Side-chain edits to a minibinder against a Corynebacterium flavodoxin domain

The site on this Corynebacterium flavodoxin domain mixes exposed aliphatic and aromatic side chains with lysines, histidines and hydroxyl groups, along a helix and its neighboring loops. A binder has to accommodate both kinds of chemistry within a small area.

Target sequence: MATVYIRYKSAYSSTRHYAERLAELLGTEAYDLSIPVPDDGEPVVVLSYVHGPKIPAATCVSELHARASAPRPLAAVAVGMTPIDVAEEKDQLLELVPAECARFYLSGDLIYSTMQAKHKAIMTSIVTALRFKPKRNQGEQNIVDSYNVDTRTMDFAQLAPIVEWATRR

Starting binder sequence: MSKIEKAAEKLQDASNELMDNLLDYEKDPDNPEKKRKAKKYRDAAISYVRDLLKDFKDDITEDQRKGLETAFKMLVNIDFN

The predicted pose of the binder on its target:
Amino acid sequence: MATVYIRYKSAYSSTRHYAERLAELLGTEAYDLSIPVPDDGEPVVVLSYVHGPKIPAATCVSELHARASAPRPLAAVAVGMTPIDVAEEKDQLLELVPAECARFYLSGDLIYSTMQAKHKAIMTSIVTALRFKPKRNQGEQNIVDSYNVDTRTMDFAQLAPIVEWATRR
Amino acid sequence: MSKIEKAAEKLQDASNELMDNLLDYEKDPDNPEKKRKAKKYRDAAISYVRDLLKDFKDDITEDQRKGLETAFKMLVNIDFN
């Protein structure tokens, strides 16, 4: 059984659900990224939602890389509303993480019809802010375009390359 | 970057932090520190909405103003029961 650490930061339930499914497939548990990762050289996968130019998983992976006492396999996973092939071509993580870190992209759900009022309040605030930005990246534009609409792009099959990466060590 | 774009980025950042902290609080609702942190970001988001409405009232469109007013009303109604 391979030891792999899984950490996530989720503004959306899709990121948490992907992290939990990945942990199930790898026979481990996923934790919030506030839980420390042991400095033992084992692989780490960090998942987060894309907040426009900010990707918390990229920050976390970069810090782990800088603090590691020896090289370790690291992967940053960006979850967003961009189709996976488009996200891979844009490769927003490329300039945000060290070159030796793996980069993966997943597409998630955004379901307004069943969203709790307090979560919808926050999404409305985010979309309102984004409408002031003359240049939005693709993820930000997709959030604006999907406002108040049910978008279902989540597919656990998208985890396969990450499982392959994690188990080849 | 313009002053209004910088103000809007503050609202975007606070709203993203509010979502993260609200979800964290919801997983551990008896934790007073998580409750306080989520409330802090709600209050920050509300403050940034008000700043945009006040400081840029002559620079925003009617649609932007209506969006900000809607966001304000909805954010104020977030409770931490």
């Amino acid at each position: 059984m391979a030891t792999v650490y899984i950490r996530y930061k989720s503004a959306y339930s899709s990121t948490r659900h992907y992290a939990e499914r990945l942990a199930e497939l790898l026979g481990t548990e996923a934790y919030d990224l506030s839980i420390p990762v042991p400095d033992d050289g084992e692989p780490v996968v960090v998942l987060s939602y894309v907040h426009g130019p900010k990707i918390p998983a990229a920050t976390c992976v970069s810090e782990l890389h800088a603090r590691a006492s020896a090289p370790r396999p690291l992967a940053a996973v960006a979850v967003g509303m961009t189709p996976i092939d488009v996200a891979e071509e844009k490769d927003q993580l490329l300039e945000l993480v060290p070159a030796e870190c793996a980069r993966f992209y997943l597409s998630g759900d955004l379901i307004y019809s069943t969203m709790q009022a307090k979560h919808k309040a926050i999404m409305t605030s985010i979309v309102t802010a984004l409408r002031f930005k003359p240049k939005r990246n693709q993820g930000e534009q997709n959030i604006v375009d999907s406002y108040n609409v049910d978008t279902r792009t989540m597919d656990f099959a998208q985890l396969a390359p990450i499982v392959e990466w994690a188990t080849r060590r | 970057m313009s002053k209004i774009e910088k103000a809007a980025e503050k609202l975007q950042d606070a709203s993203n932090e509010l979502m993260d902290n609200l979800l964290d609080y919801e997983k551990d609702p008896d934790n007073p520190e998580k409750k306080r942190k989520a409330k802090k970001y709600r209050d920050a988001a509300i403050s940034y909405v008000r700043d945009l409405l006040k400081d840029f009232k002559d620079d925003i469109t009617e649609d932007q103003r209506k969006g900000l007013e809607t966001a304000f009303k909805m954010l104020v109604n977030i409770d931490f029961n």

The 81-residue binder meets the target mainly through its helices 1 and 3. All structures and effects on binding described here are computed, and none has been tested experimentally. Each mutant is made from, and compared with, the best design so far, called the working design.

1. D20E/D79W changes binder Asp20, which grazes target Lys9 and His51 from helix 1, and Asp79, a loop residue without steady target contact. Predicted affinity stays about level. Glu20 rests against target Lys9 and Trp79 finds no partner, so the larger side chains apparently add little. Neither edit is kept.

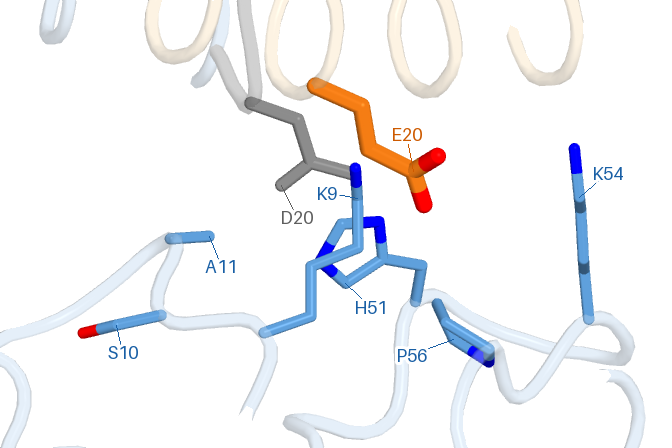
D20E near target Lys9 and His51, with the old side chain gray, the new one orange and target residues blue. Here and below, any dashes link polar atoms that lie close in one sampled model; some don't hold up in repeat predictions, and the text doesn't count them.

2. D13I/E26F replaces two acids on binder helix 1: Asp13, which has no stable partner, and Glu26, which forms a salt bridge with target Lys118 and a hydrogen bond with target His119. The pair likely makes the binder neither tighter nor looser, and is dropped. Phe26 lies against target Lys118, and this nonpolar contact may offset the lost polar bonds.

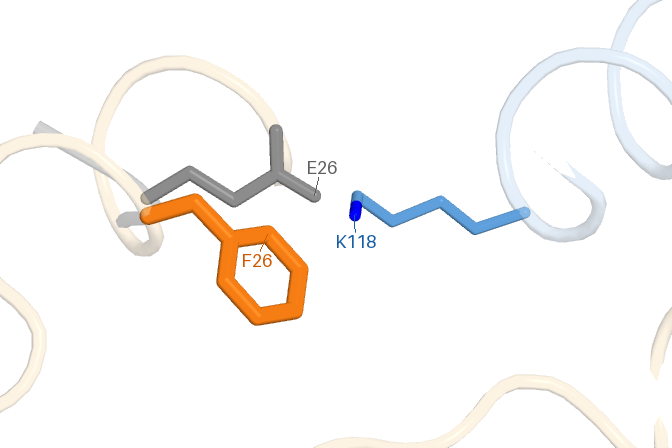
E26F beside target Lys118, with the old binder laid onto the new pose.

3. E26R/L68N/A71P changes the same glutamate and two residues on binder helix 3: Leu68, against target Thr128 and Phe132, and Ala71, against target Ser125. Given these edits, the binder is predicted to bind far worse, and they are discarded. No reliable bound arrangement emerges. Charge repulsion, lost nonpolar packing and a helix-breaking proline are all plausible causes, but cannot be separated.

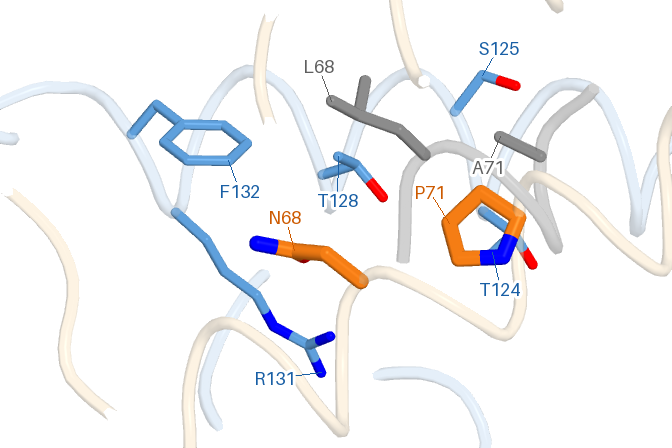
A71P and L68N near target Ser125, Thr128 and Phe132.

4. L11Q/D13E/D79W alters binder Leu11, which touches target Ala129 from helix 1, and the binder's unengaged Asp13 and Asp79. The mutant shows near parity in modeled affinity and is not retained. Gln11 still touches target Ala129 and hydrogen-bonds to target Ser125 and Thr128, perhaps just repaying the cost of burying an amide. The other two positions remain unengaged.

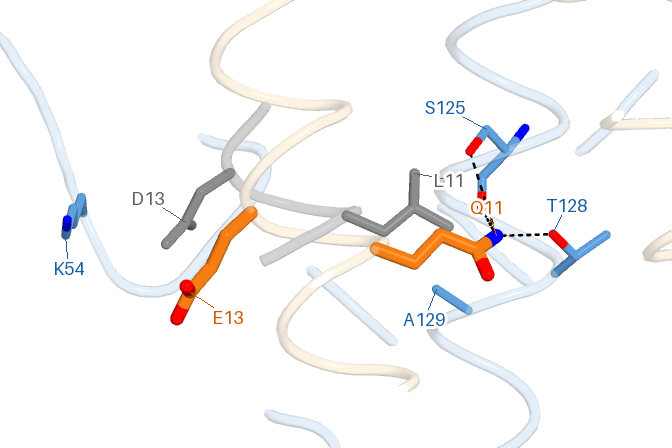
L11Q and D13E with target Lys54, Ser125, Thr128 and Ala129.

5. Q12L replaces binder Gln12 on helix 1, which touches target Leu130 and hydrogen-bonds to target Lys133 and Glu140. Predicted affinity rises. Leu12 gives up those bonds and settles against target Ile126, Ala129 and Leu130. Covering this nonpolar patch is probably worth more than hydrogen bonds that water can also supply. This mutant becomes the working design.

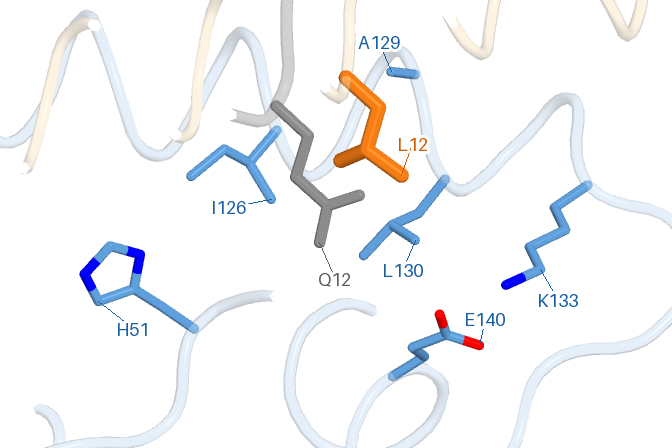
Q12L among target Ile126, Ala129, Leu130, Lys133 and Glu140.

6. E17D/K27P changes binder Glu17 on helix 1 and Lys27 in the following loop, which in the working design form salt bridges with target Lys54 and Asp32, respectively. The pair is predicted to make a tighter binder, and both edits are carried forward. Neither bridge persists in this model, although Pro27 still touches target Asp32 and binder Asp20 gains a backbone hydrogen bond with target Lys9. The contacts do not clearly explain the gain; proline may stiffen the loop, but neither edit is tested alone.

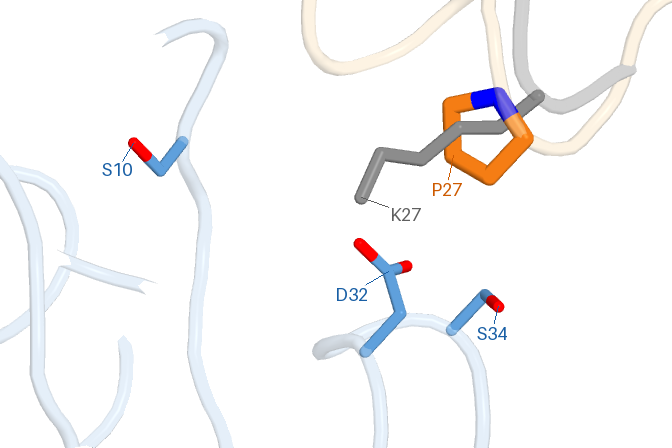
K27P near target Ser10, Asp32 and Ser34.

7. P32Q/M74K changes binder Pro32, on helix 2 and without steady target contact, and Met74, which lies across target Lys120, Ala121 and Thr124 from helix 3. With these edits the binder is expected to bind far worse, and they are rejected. The binder shifts, neither new residue holds a contact, and helix 1 loses some packing. A positive charge placed near target Lys120 is a possible cause.

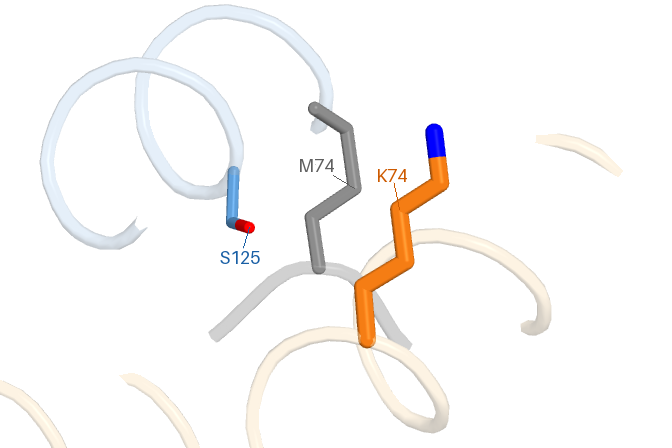
M74K with target Ser125, the old binder laid onto the new pose.

8. L68F/L75F enlarges two leucines on binder helix 3: Leu68, against target Thr128 and Phe132, and Leu75, against target Ser125. The mutant shows a loss in computed affinity and is set aside. Phe68 keeps the same partners and Phe75 adds target Ala121 and Ile122, but helix 1 trades contacts, losing some with target Lys9, His51 and Met123. The rings may be too bulky for both helices to sit as before.

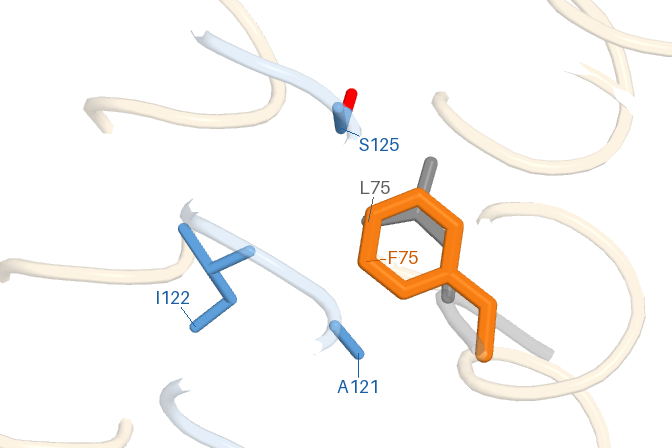
L75F beside target Ala121, Ile122 and Ser125.

9. V49I adds a carbon to binder Val49, a helix 2 residue with no consistent target contact. Predicted affinity is essentially unchanged, and valine stays. Ile49 only brushes target Ser125, and the accompanying extra packing by helix 3 appears to count for little.

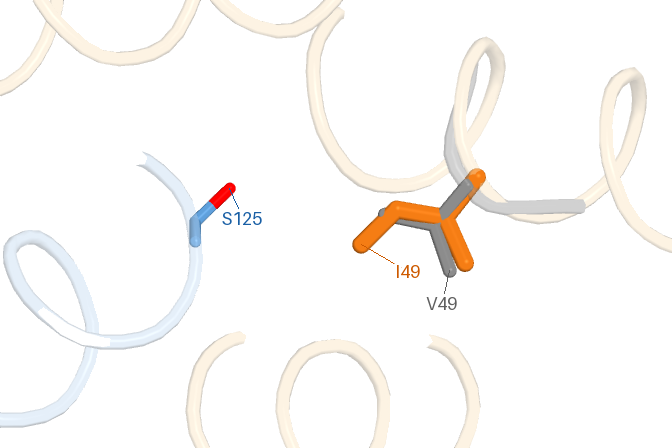
V49I near target Ser125.

10. E5D/L68Q shortens binder Glu5, which touches target Pro134 from helix 1, and puts an amide where binder Leu68 meets target Thr128 and Phe132. The pair is predicted to make a far looser binder and is dropped. The complex cannot be modeled with confidence. As in mutant 3, a polar residue at position 68 may cover target Phe132 poorly, though E5D could also contribute.

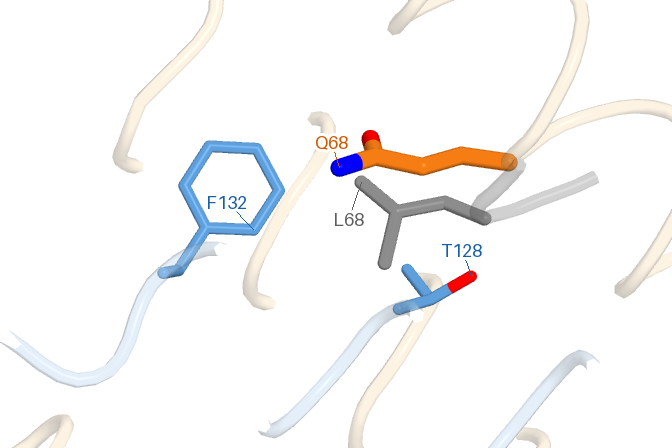
L68Q beside target Thr128 and Phe132.

11. I4V/N16Y/N21K changes three residues on binder helix 1: Ile4 touches target Phe132, Asn16 touches target His51, and Asn21 has no steady partner. Given these edits, the binder is predicted to bind better, and all three enter the working design. Val4 keeps its contact and Lys21 makes none, while Tyr16 spreads over target His51, Gly52, Pro53 and Ile126. A ring spanning the target's loop and helix is a plausible source of the gain, but its effect is not isolated.

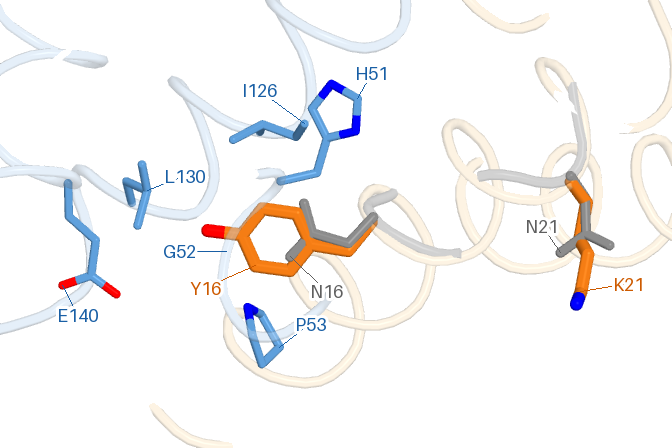
N16Y and N21K with target His51, Gly52, Pro53 and Ile126.

12. M74K alone replaces the binder methionine that covers target Lys120, Ala121 and Thr124. The mutant shows a large loss in predicted affinity and is rejected. No dependable placement on the target is found. This edit is therefore sufficient for the loss, probably because it brings a charge onto a largely nonpolar contact next to a target lysine.

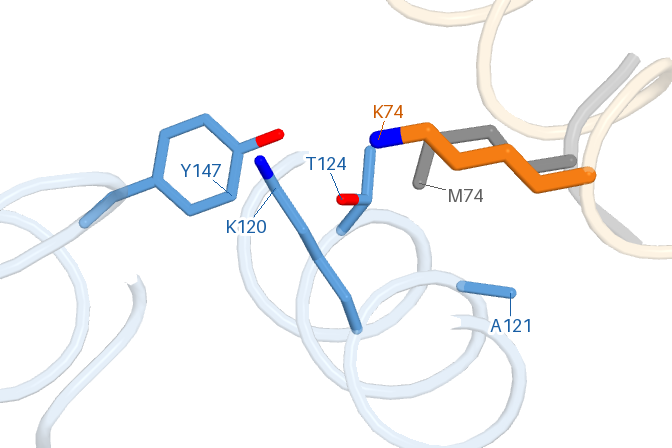
M74K near target Lys120, Ala121 and Thr124, laid onto the earlier design's pose.

13. D13M/L23A/M74K combines that lysine with edits on binder helix 1, at the unengaged Asp13 and at Leu23, which rests on target Lys9, Ser10 and Ala11. Predicted affinity falls steeply, and nothing is kept. The bound geometry is uncertain. Alanine may leave the target loop uncovered, but M74K could account for the result by itself.

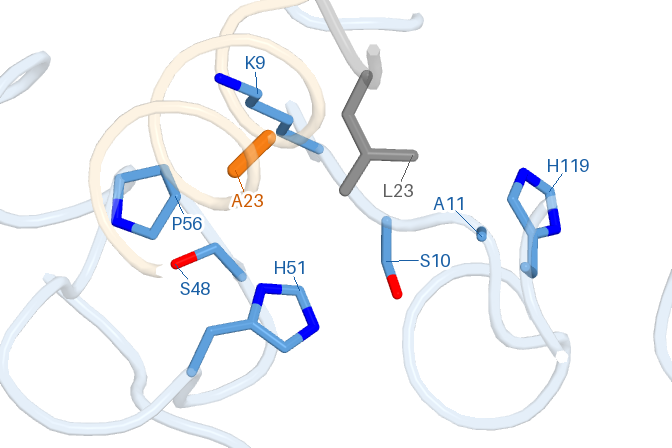
L23A near target Lys9, Ser10 and Ala11, laid onto the earlier design's pose.

14. V49I/M74K changes binder Val49, which lacks a target partner, and again replaces the methionine over target Lys120, Ala121 and Thr124. The pair is expected to loosen binding greatly and is discarded. The binder moves, Lys74 only skims target Thr124, and helix 1 loses contacts with target Lys9, Lys118 and His119. V49I, about neutral earlier, evidently does not compensate for the lysine.

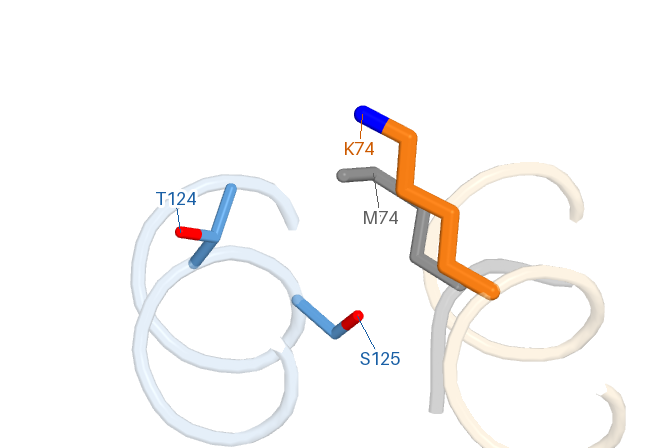
M74K with target Thr124 and Ser125, the old binder laid onto the new pose.

15. K3I/L18A/M74K joins the same methionine edit to two on binder helix 1, at Lys3, with no lasting target contact, and Leu18, against target Ile122. So edited, the binder is predicted to bind far worse, and the working design stands. No convincing complex forms in the model. With M74K present, the result says little about the other two edits.

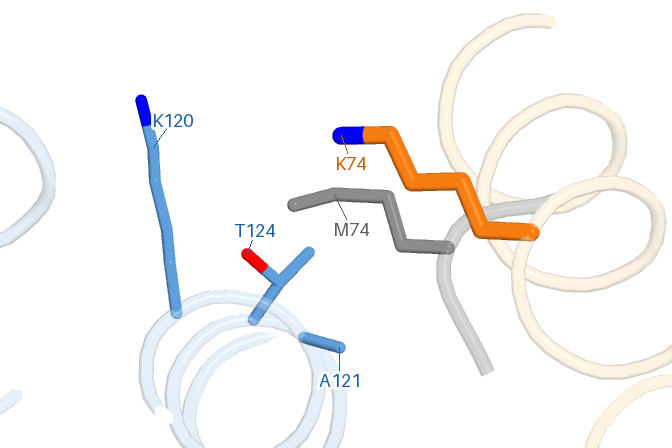
M74K beside target Lys120, Ala121 and Thr124, laid onto the earlier design's pose.

16. I46V trims binder Ile46 on helix 2, which does not engage the target. Computed affinity is about on a par with the working design, so isoleucine is retained. Val46 also lies away from the target, which likely explains the indifference.

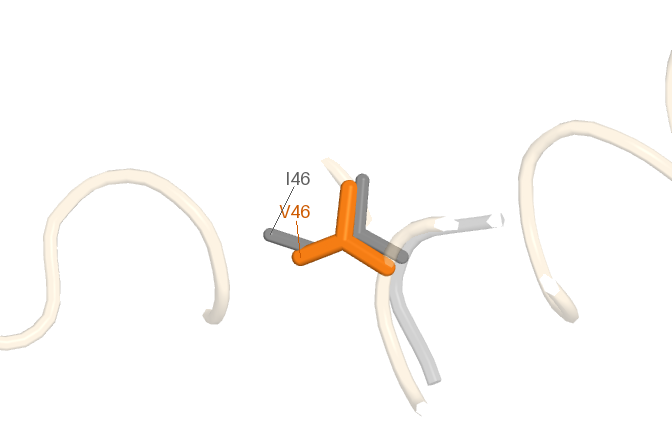
I46V, with no target residue close enough to be drawn.

17. D13M by itself replaces binder Asp13, still without a steady partner, with a flexible nonpolar residue. Predicted affinity stays about level, and the edit is not adopted. Met13 reaches target Pro53, but this contact may be too peripheral to matter, consistent with the level results of mutants 2 and 4.

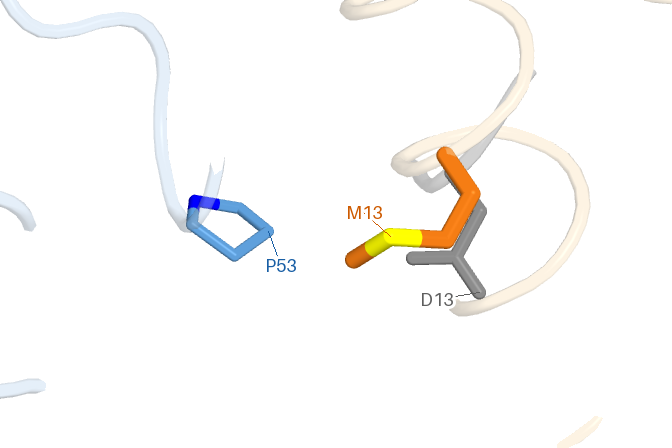
D13M beside target Pro53.

The best design overall is mutant 11, which carries I4V/Q12L/N16Y/E17D/N21K/K27P. Its interface is modeled with confidence, and it is predicted to bind far better than the starting binder.

Final binder sequence: MSKVEKAAEKLLDASYDLMDKLLDYEPDPDNPEKKRKAKKYRDAAISYVRDLLKDFKDDITEDQRKGLETAFKMLVNIDFN

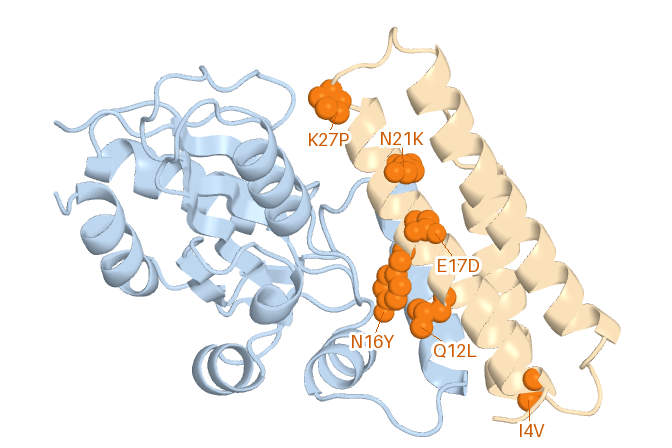
The whole final complex, with the target pale blue, the binder pale orange and side chains that differ from the start as orange spheres.

The predictions favor a binder that covers the target helix from Lys118 to Phe132 with mostly nonpolar side chains. On binder helix 1, Leu12 covers target Ile126, Ala129 and Leu130, the only gain traced to a single edit. Binder Leu18, Met19 and Leu22 surround target Ile122, while binder Val4, Ala8, Ile60 and Leu68 gather around target Phe132. On binder helix 3, methionine is strongly preferred to lysine at position 74. At the target's loops, the favored design has an aromatic ring at binder position 16 and proline at 27, although each arrives with other edits.

Polar binder residues complete the final model: Ser15 hydrogen-bonds to target Ser125, Asp20 and Asp24 pair with target Lys9, and Glu26 with target Lys118. Binder Asp17 also pairs with target Lys54, a bridge absent when that edit first appears. Acids suit these lysines, though mutant 2 suggests that Glu26 is replaceable.

The predictions most clearly disfavor lysine at binder position 74. They also disfavor the combinations that place an amide at 68, one of which includes arginine at 26 and proline within helix 3, as well as paired phenylalanines at 68 and 75. The edits tried at binder positions 13, 46, 49 and 79, at or beyond the edge of the interface, offer no evident gain in predicted affinity.